# A nanobody against a flavin reductase, residue by residue

A tyrosine sits on a helix of this flavin reductase from Eubacteriales, offering a binder both an aromatic face and a hydroxyl group. Our binder is a nanobody, a single antibody domain with three binding loops, CDR1 to CDR3. Every complex here is a computer model, and every outcome is a prediction, not a measurement.

Target: MAEFKNAEEMLKNYTTHGCFVVAGERPNVMTASWGFFGEMWGKKVVVVPVRDSRFTKGIIDEKQEFTLCVPFGDKYKKELLYCGTKSGRDCDKVKDLSLKITPAKKVNTYVIDGCGAYYECKVLQVMNFSGQEISPFVKKAYGEKPDYHNFYFAEIVEEY

Starting nanobody: QVQLQESGGGLVQAGGSLRLSCAASRSIRNVLGNNWYRQPPGMQRELVATIIKDVFTLYADSVKGRFTISRDRARNTVYLQMNSLKPEDTGVYYCNAVSRANPFSREEDYWGQGTQVTVSS

Backbone model:
Amino acid sequence: MAEFKNAEEMLKNYTTHGCFVVAGERPNVMTASWGFFGEMWGKKVVVVPVRDSRFTKGIIDEKQEFTLCVPFGDKYKKELLYCGTKSGRDCDKVKDLSLKITPAKKVNTYVIDGCGAYYECKVLQVMNFSGQEISPFVKKAYGEKPDYHNFYFAEIVEEY
Amino acid sequence: QVQLQESGGGLVQAGGSLRLSCAASRSIRNVLGNNWYRQPPGMQRELVATIIKDVFTLYADSVKGRFTISRDRARNTVYLQMNSLKPEDTGVYYCNAVSRANPFSREEDYWGQGTQVTVSS
Repeated sequence: MAEFKNAEEMLKNYTTHGCFVVAGERPNVMTASWGFFGEMWGKKVVVVPVRDSRFTKGIIDEKQEFTLCVPFGDKYKKELLYCGTKSGRDCDKVKDLSLKITPAKKVNTYVIDGCGAYYECKVLQVMNFSGQEISPFVKKAYGEKPDYHNFYFAEIVEEY
Repeated sequence: QVQLQESGGGLVQAGGSLRLSCAASRSIRNVLGNNWYRQPPGMQRELVATIIKDVFTLYADSVKGRFTISRDRARNTVYLQMNSLKPEDTGVYYCNAVSRANPFSREEDYWGQGTQVTVSS
């Protein structure tokens, strides 16, 4: 069974400032404030929810690869806020924030320098609420104009 | 239903100052961010300044050090202080607010109709 390095810090970020999700060649950067990780299908898997409206969704659907970059503590707190609020459709977040990036080792995109942990991911499966009966709890959480998430189950192919 | 109204535009000499205001007709719930854009003559609209949750500001390189975005929550108004104006700052300035009814709702954009800023040399 594979061991997750920095699992506690990943969980902290999901409840605080989030993590960077990096995809594509420019690259595009968004913030994910939710996630799951574990073992599934005999593989080390992360599940990253991405809102239907996010520019990043189209990029991951096409490329089937992304990285998760986990800042520790308050590192990049303001940058995570910006990346969680602005759409890559309308701006270049790497340029806007002067982020330093390095090519990923196993996937065709980048990582953001200065994070404490990195996960390079290849998509295995996407799941969403389409065609599903949605529980009262989930309906209430999303409200009248819901921006439902798509759940990307991805194998971690490199971790450092 | 919510209307944004810009004011404070006009004609000014190079080196001068203007203060733009963006007033909302009523309070917008759960504002995520406020932006100023401009559209120079014959050019595409570009982001000038952003303020997010009163803790983060970002400026276009061309205006850094000269422009300041601020928000007065009590008056439902966002300001753009523009100092040391240059002819290239000429354009129509638009304010924008982005909100979300709850954390998982789709975003809603609110736009003003624009105010003209003309900087003569």

Numbering is sequential along each chain and follows no antibody scheme. That tyrosine is the target's Tyr82. At the start, CDR2 lies against its helix, while CDR3 reaches a second patch around the target's Trp34, Arg51 and Tyr142. Each trial edits the nanobody, starting from the best design so far.

## The helix and the loops facing it

Binding after p.Asn35Glu + p.Ile52Gly + p.Leu58Thr is predicted to be far weaker. CDR1's Asn35 starts out hydrogen-bonded to the target's Lys86, while CDR2's Ile52 and Leu58 flank its Tyr82. The variant has no reliable pose, so its contacts are unknown. Stripping away hydrophobic cover is a plausible cause, though no edit is tested alone.

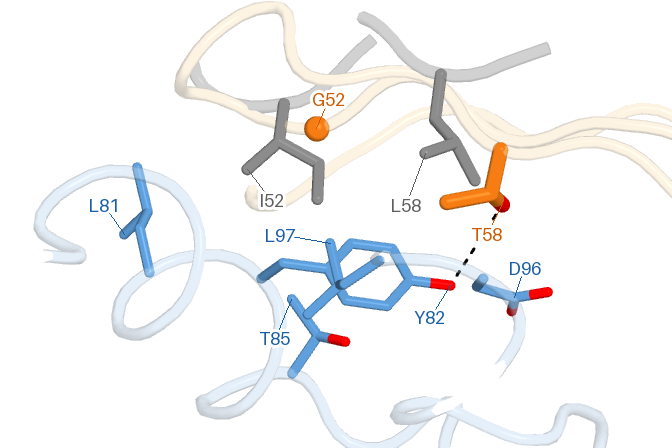
The binder's p.Leu58Thr and p.Ile52Gly beside target Leu81, Tyr82 and Leu97, with old side chains gray, new ones orange and target residues blue. In every panel, a dashed line is a polar contact in that particular model; the discussion ignores those that don't recur across predictions.

The p.Asn102Leu variant's predicted engagement with the target remains about steady. This CDR3 position gives up a hydrogen bond to the backbone of target Tyr142, and leucine only grazes that stretch. The bond may be dispensable, or offset by a new salt bridge from binder Arg100 to target Asp147.

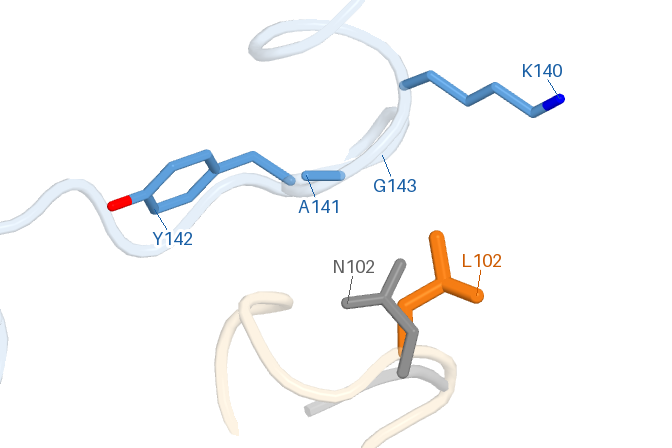
The p.Asn102Leu edit beside target Lys140 through Gly143.

With p.Gly33Met + p.Phe56Tyr, the binder is expected to bind more avidly, and both edits carry forward. In CDR1, methionine reaches the target's Tyr82, Thr85 and Lys86, where glycine makes no lasting contact. In CDR2, the ring at 56 moves from target Lys78, Tyr82 and Leu97 to Lys77 and Leu81.

The pose shifts too: the binder's Asn35 releases target Lys86, while its framework meets Tyr82 through Leu47 and a hydrogen bond from Tyr37. Fuller cover of the helix probably helps, but the credit belongs to the pair.

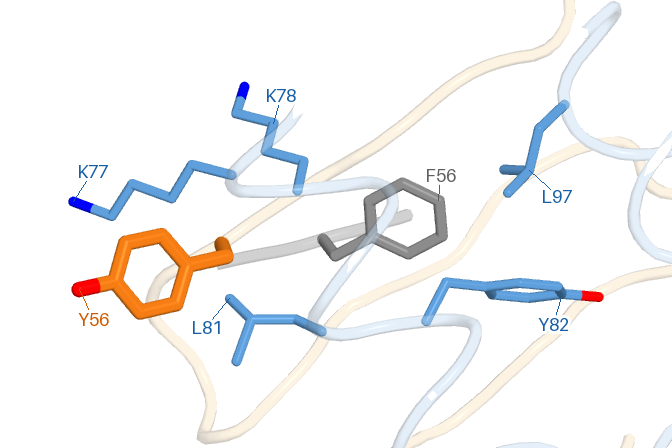
The p.Phe56Tyr edit among target Lys77, Lys78, Leu81, Tyr82 and Leu97.

Binding after p.Met33Leu + p.Thr57Ile + p.Asn102Lys is computed to be about the same. Leucine covers the same target residues as methionine, CDR2's position 57 keeps its backbone hydrogen bond to target Lys78, and Lys102 finds no regular partner. Either hydrophobic side chain seems workable at 33, although opposing effects could be cancelling.

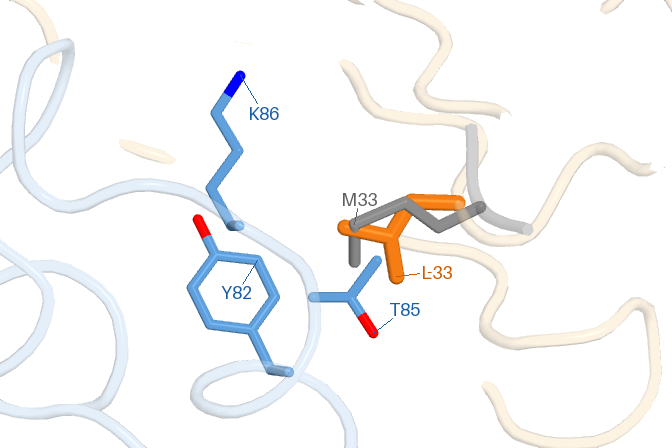
The p.Met33Leu edit against target Tyr82, Thr85 and Lys86.

## CDR3 and the aromatic patch

The p.Phe104Val + p.Glu107Thr variant's engagement likely fades in the model. The binder's Phe104 nestles among target Trp34, Ala141, Tyr142 and His149, with a backbone hydrogen bond to Asp147. Valine touches only Tyr142 and Gly143, and seems too small to replace the ring. Threonine also forfeits Glu107's salt bridge to target Arg51, so either edit could contribute.

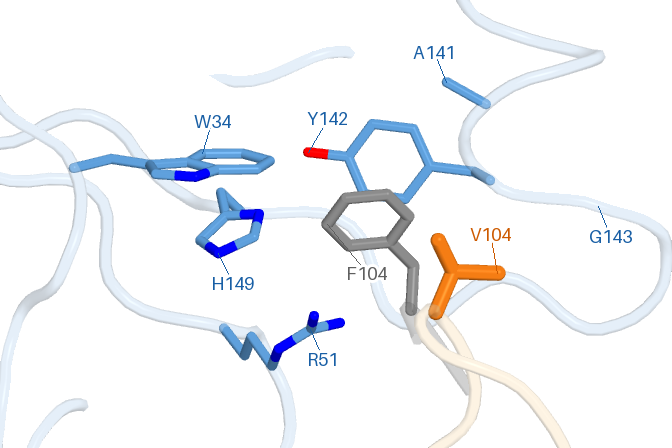
The p.Phe104Val edit near target Trp34, Ala141, Tyr142 and His149.

With p.Glu107Gln alone, the binder is predicted to bind less avidly. Glutamine keeps the shape but drops the charge, trading the salt bridge with target Arg51 for a hydrogen bond to the backbone of Thr85. The binder's Arg106 also loses its bridge to target Asp52. The cost may lie in how the loop resettles around glutamine.

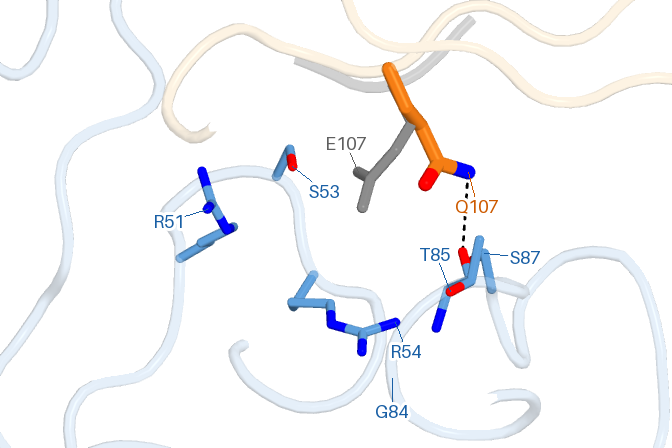
The p.Glu107Gln edit near target Arg51, Arg54 and Thr85.

Binding after p.Asn102Asp + p.Phe104Ile + p.Glu107Arg is modelled as far weaker. Asp102 has no steady contact, and Ile104 retains the target's Ala141 and Tyr142 but misses Trp34 and His149. Arg107 puts a positive charge near the target's Arg54. Repulsion and a poorly filled patch may be adding up.

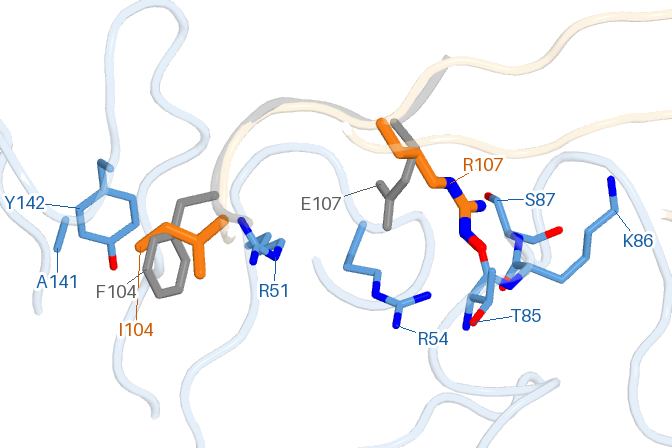
The p.Phe104Ile and p.Glu107Arg edits with target Arg51, Arg54, Ala141 and Tyr142.

The p.Arg106Val + p.Glu107Tyr + p.Asp109Trp variant's predicted engagement falls sharply. The original CDR3 residues all form salt bridges: Arg106 with target Asp52 and Asp147, Glu107 with Arg51, and Asp109 with Lys86. No dependable pose emerges for the variant, but its uncharged replacements look ill suited to such a charged surface.

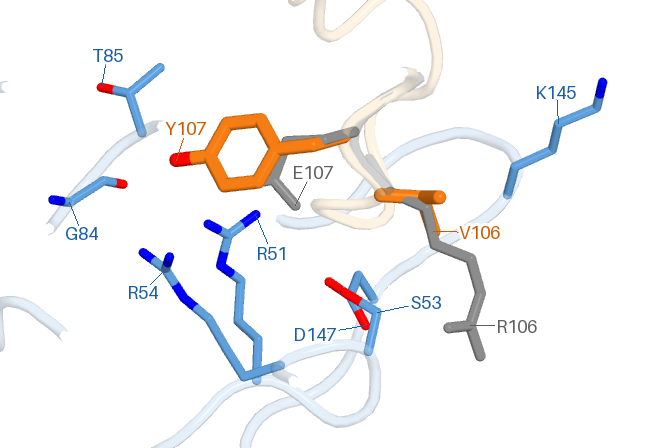
The p.Glu107Tyr and p.Arg106Val edits, laid onto the earlier pose, near target Arg51, Lys145 and Asp147.

## CDR2 and the tip of CDR3

With p.Ile52Met, the binder may well bind more avidly, the model predicts, and the edit is kept. In this pose, isoleucine touches only the target's Leu81, whereas the longer, more flexible methionine spans Lys78, Leu81 and Tyr82. That broader fit plausibly explains the gain, which comes even as binder Arg106 loses its salt bridges.

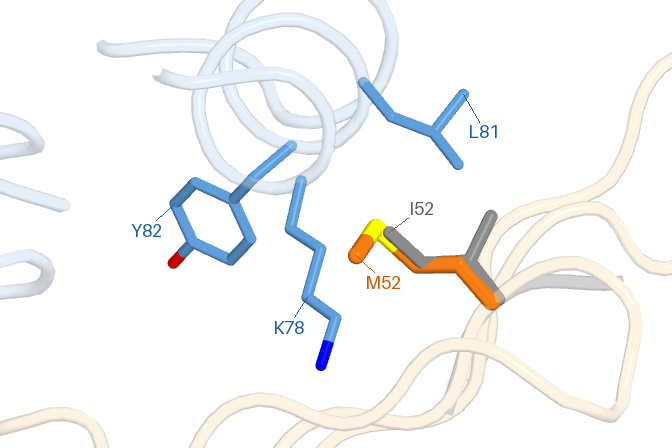
The p.Ile52Met edit against target Lys78, Leu81 and Tyr82.

Binding after p.Phe104Ile + p.Glu107Thr + p.Glu108Asp is expected to be weaker. Position 104 leaves the aromatic patch for the target's Lys145, losing its backbone hydrogen bonds to Arg51 and Asp147. Thr107 merely brushes target Thr85, and neither acid at 108 holds a contact. Suspicion falls on the missing ring, though that edit always comes with others.

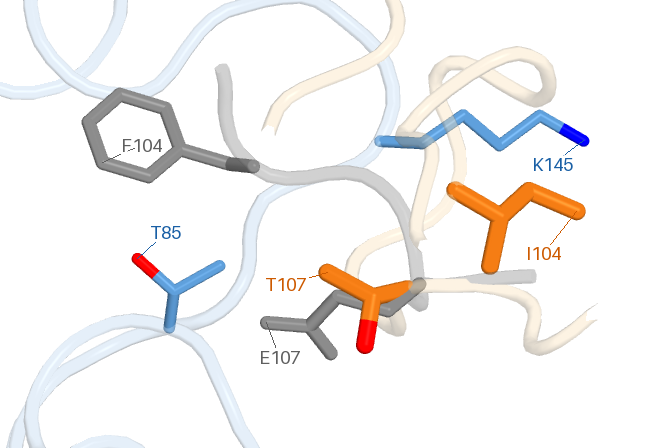
The p.Phe104Ile and p.Glu107Thr edits near target Thr85 and Lys145, with the old binder laid onto the new pose.

The p.Pro103Ile variant's computed engagement holds roughly steady. The binder's residues 103 and 104 lose their backbone hydrogen bonds to target Arg51, but its Glu107 regains a salt bridge there. Arg51 appears to accept different partners from CDR3.

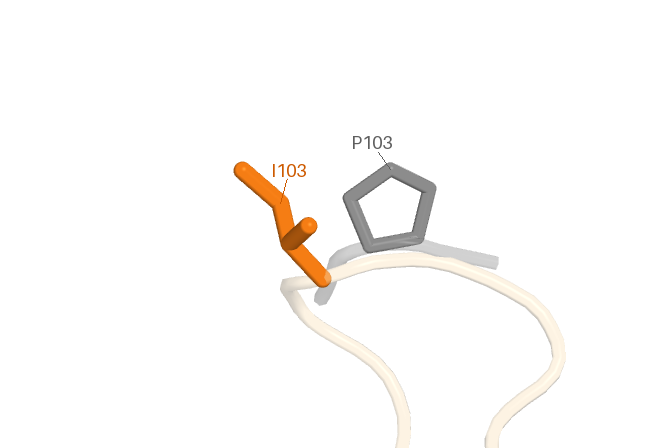
The binder's p.Pro103Ile edit, with no target residue close enough to draw.

## The rim of the interface

With p.Val55Lys + p.Thr57Ile + p.Ala101Glu, the binder is predicted to hold the target more tightly, and all three edits carry forward. CDR2's position 55 has no steady contact before or after, 57 keeps its backbone bond to target Lys78, and CDR3's Glu101 just skims target Lys145. These contacts do little to explain the gain.

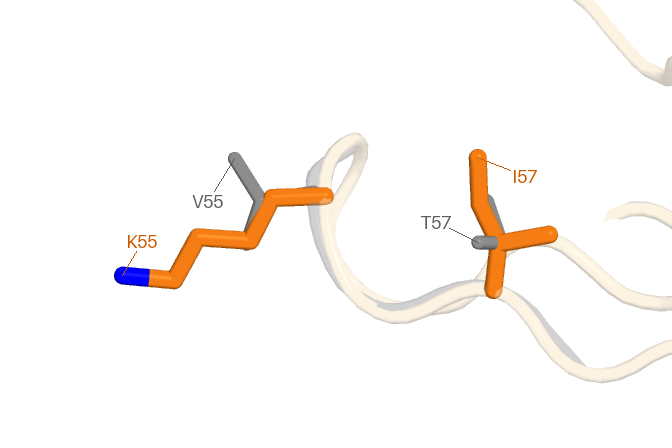
The binder's p.Thr57Ile and p.Val55Lys edits, with no target residue in drawing range.

Binding after p.Asn34Leu is modelled as about the same. Neither side chain at this CDR1 position makes lasting contact with the target, which may be why swapping polar for hydrophobic matters little. A new hydrogen bond from binder Asp61 to target Ser98 brings no evident benefit.

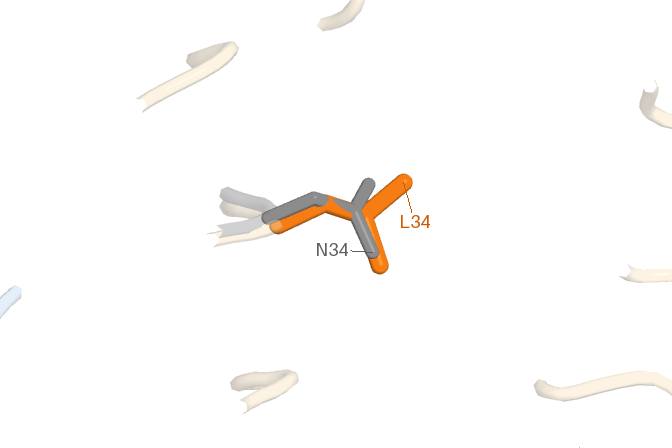
The binder's p.Asn34Leu edit, with no target residue near enough to show.

The p.Ile57Thr variant's predicted engagement fades. This reversal preserves the backbone bond to target Lys78, but other contacts slip: binder Met33 from target Lys86, Thr50 from Tyr82, and Met52 from Lys78. Isoleucine may help position the surrounding residues. Any benefit seems to depend on context, since it brings no net gain alongside p.Met33Leu and p.Asn102Lys.

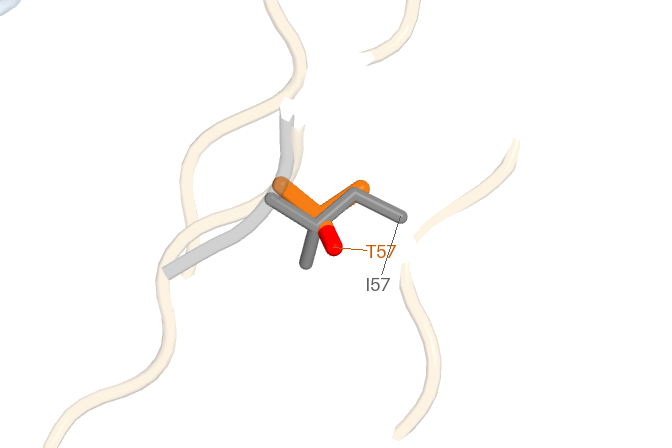
The binder's p.Ile57Thr edit, with no target residue close enough to draw.

## Charged partners and the helix face

With p.Glu107Gly, the binder is expected to bind much as before. Glycine loses the salt bridge to target Arg51, but also removes a negative charge near target Asp147, and binder Arg106 gains a backbone hydrogen bond to target Lys145. The bridge therefore looks optional here, and its loss alone may not explain the glutamine result.

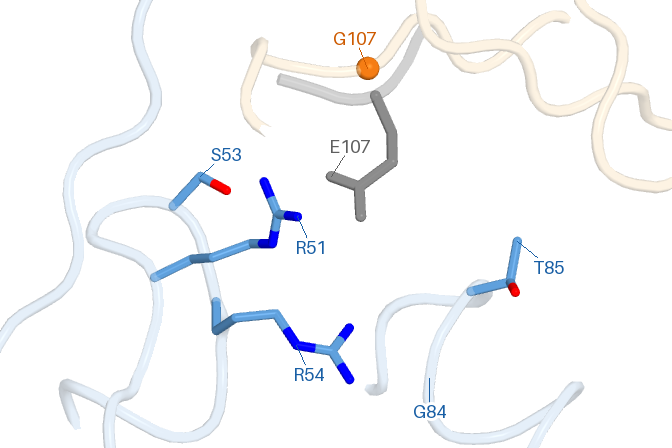
The p.Glu107Gly edit near target Arg51, Arg54 and Thr85.

Binding after p.Tyr56Phe + p.Asp109His is predicted to be far weaker. Without its hydroxyl, the ring at 56 returns to the target's Lys78, Tyr82 and Leu97, and the binder's Met33 and Tyr37 let go of Tyr82. Histidine also abandons Asp109's salt bridge to target Lys86. Either change could be undermining the shifted pose.

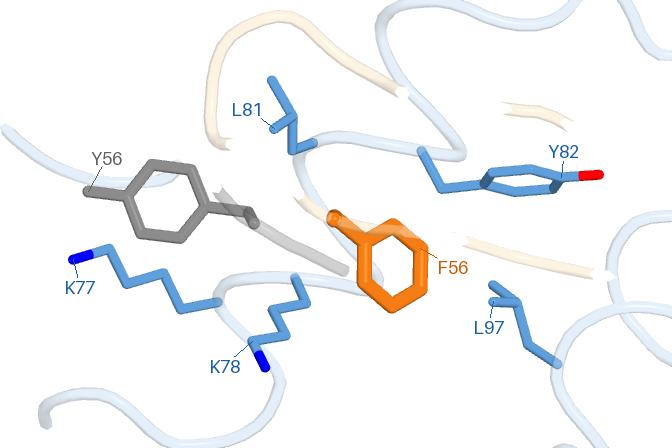
The p.Tyr56Phe edit among target Lys77, Lys78, Leu81, Tyr82 and Leu97.

The p.Leu32Asn + p.Thr50Asp variant's engagement likely weakens in the model. CDR1's Leu32 rests on target Thr85, which asparagine hardly reaches. In CDR2, aspartate touches target Tyr82 as threonine does, but brings a charge with no evident partner. Both edits add polarity against the helix, a plausible cost.

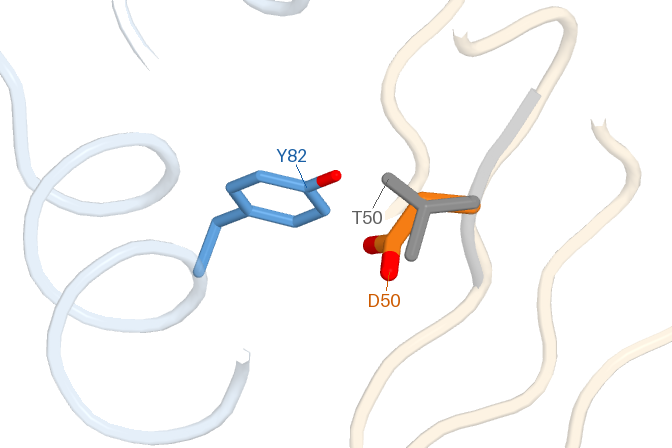
The p.Thr50Asp edit beside target Tyr82.

## What this target wants

The best design overall carries p.Gly33Met + p.Ile52Met + p.Val55Lys + p.Phe56Tyr + p.Thr57Ile + p.Ala101Glu. Its interface is confidently modelled, and it is predicted to bind far better than the starting nanobody.

Best design: QVQLQESGGGLVQAGGSLRLSCAASRSIRNVLMNNWYRQPPGMQRELVATIMKDKYILYADSVKGRFTISRDRARNTVYLQMNSLKPEDTGVYYCNAVSRENPFSREEDYWGQGTQVTVSS

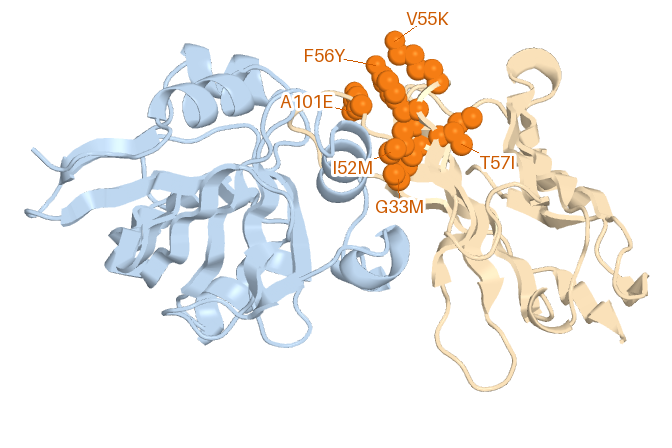
The whole complex, with the target pale blue, the binder pale orange and side chains that differ from the start as orange spheres.

The predictions favor broad hydrophobic cover of the target's helix from Lys77 to Lys86, centered on Tyr82. On the binder, that means methionine at 52, methionine or perhaps leucine at 33, and isoleucine supporting the loop at 57. Tyr56 and Leu32 extend the cover, while framework Tyr37 and Leu47 meet the target's tyrosine.

In CDR3, they favor keeping an aromatic ring at 104 against target Trp34, Tyr142 and His149, and an acid at 109 facing Lys86, though both lessons come from combined edits. Binder positions 34, 102 and 103 tolerate the swaps tried singly, and 107 accepts glutamate or glycine.

The predictions disfavor glutamine at 107. Judging from combined edits, it also seems best to avoid arginine there, aliphatic replacements for Phe104, stripping CDR3 of its charges, and making the helix-facing side chains smaller or more polar.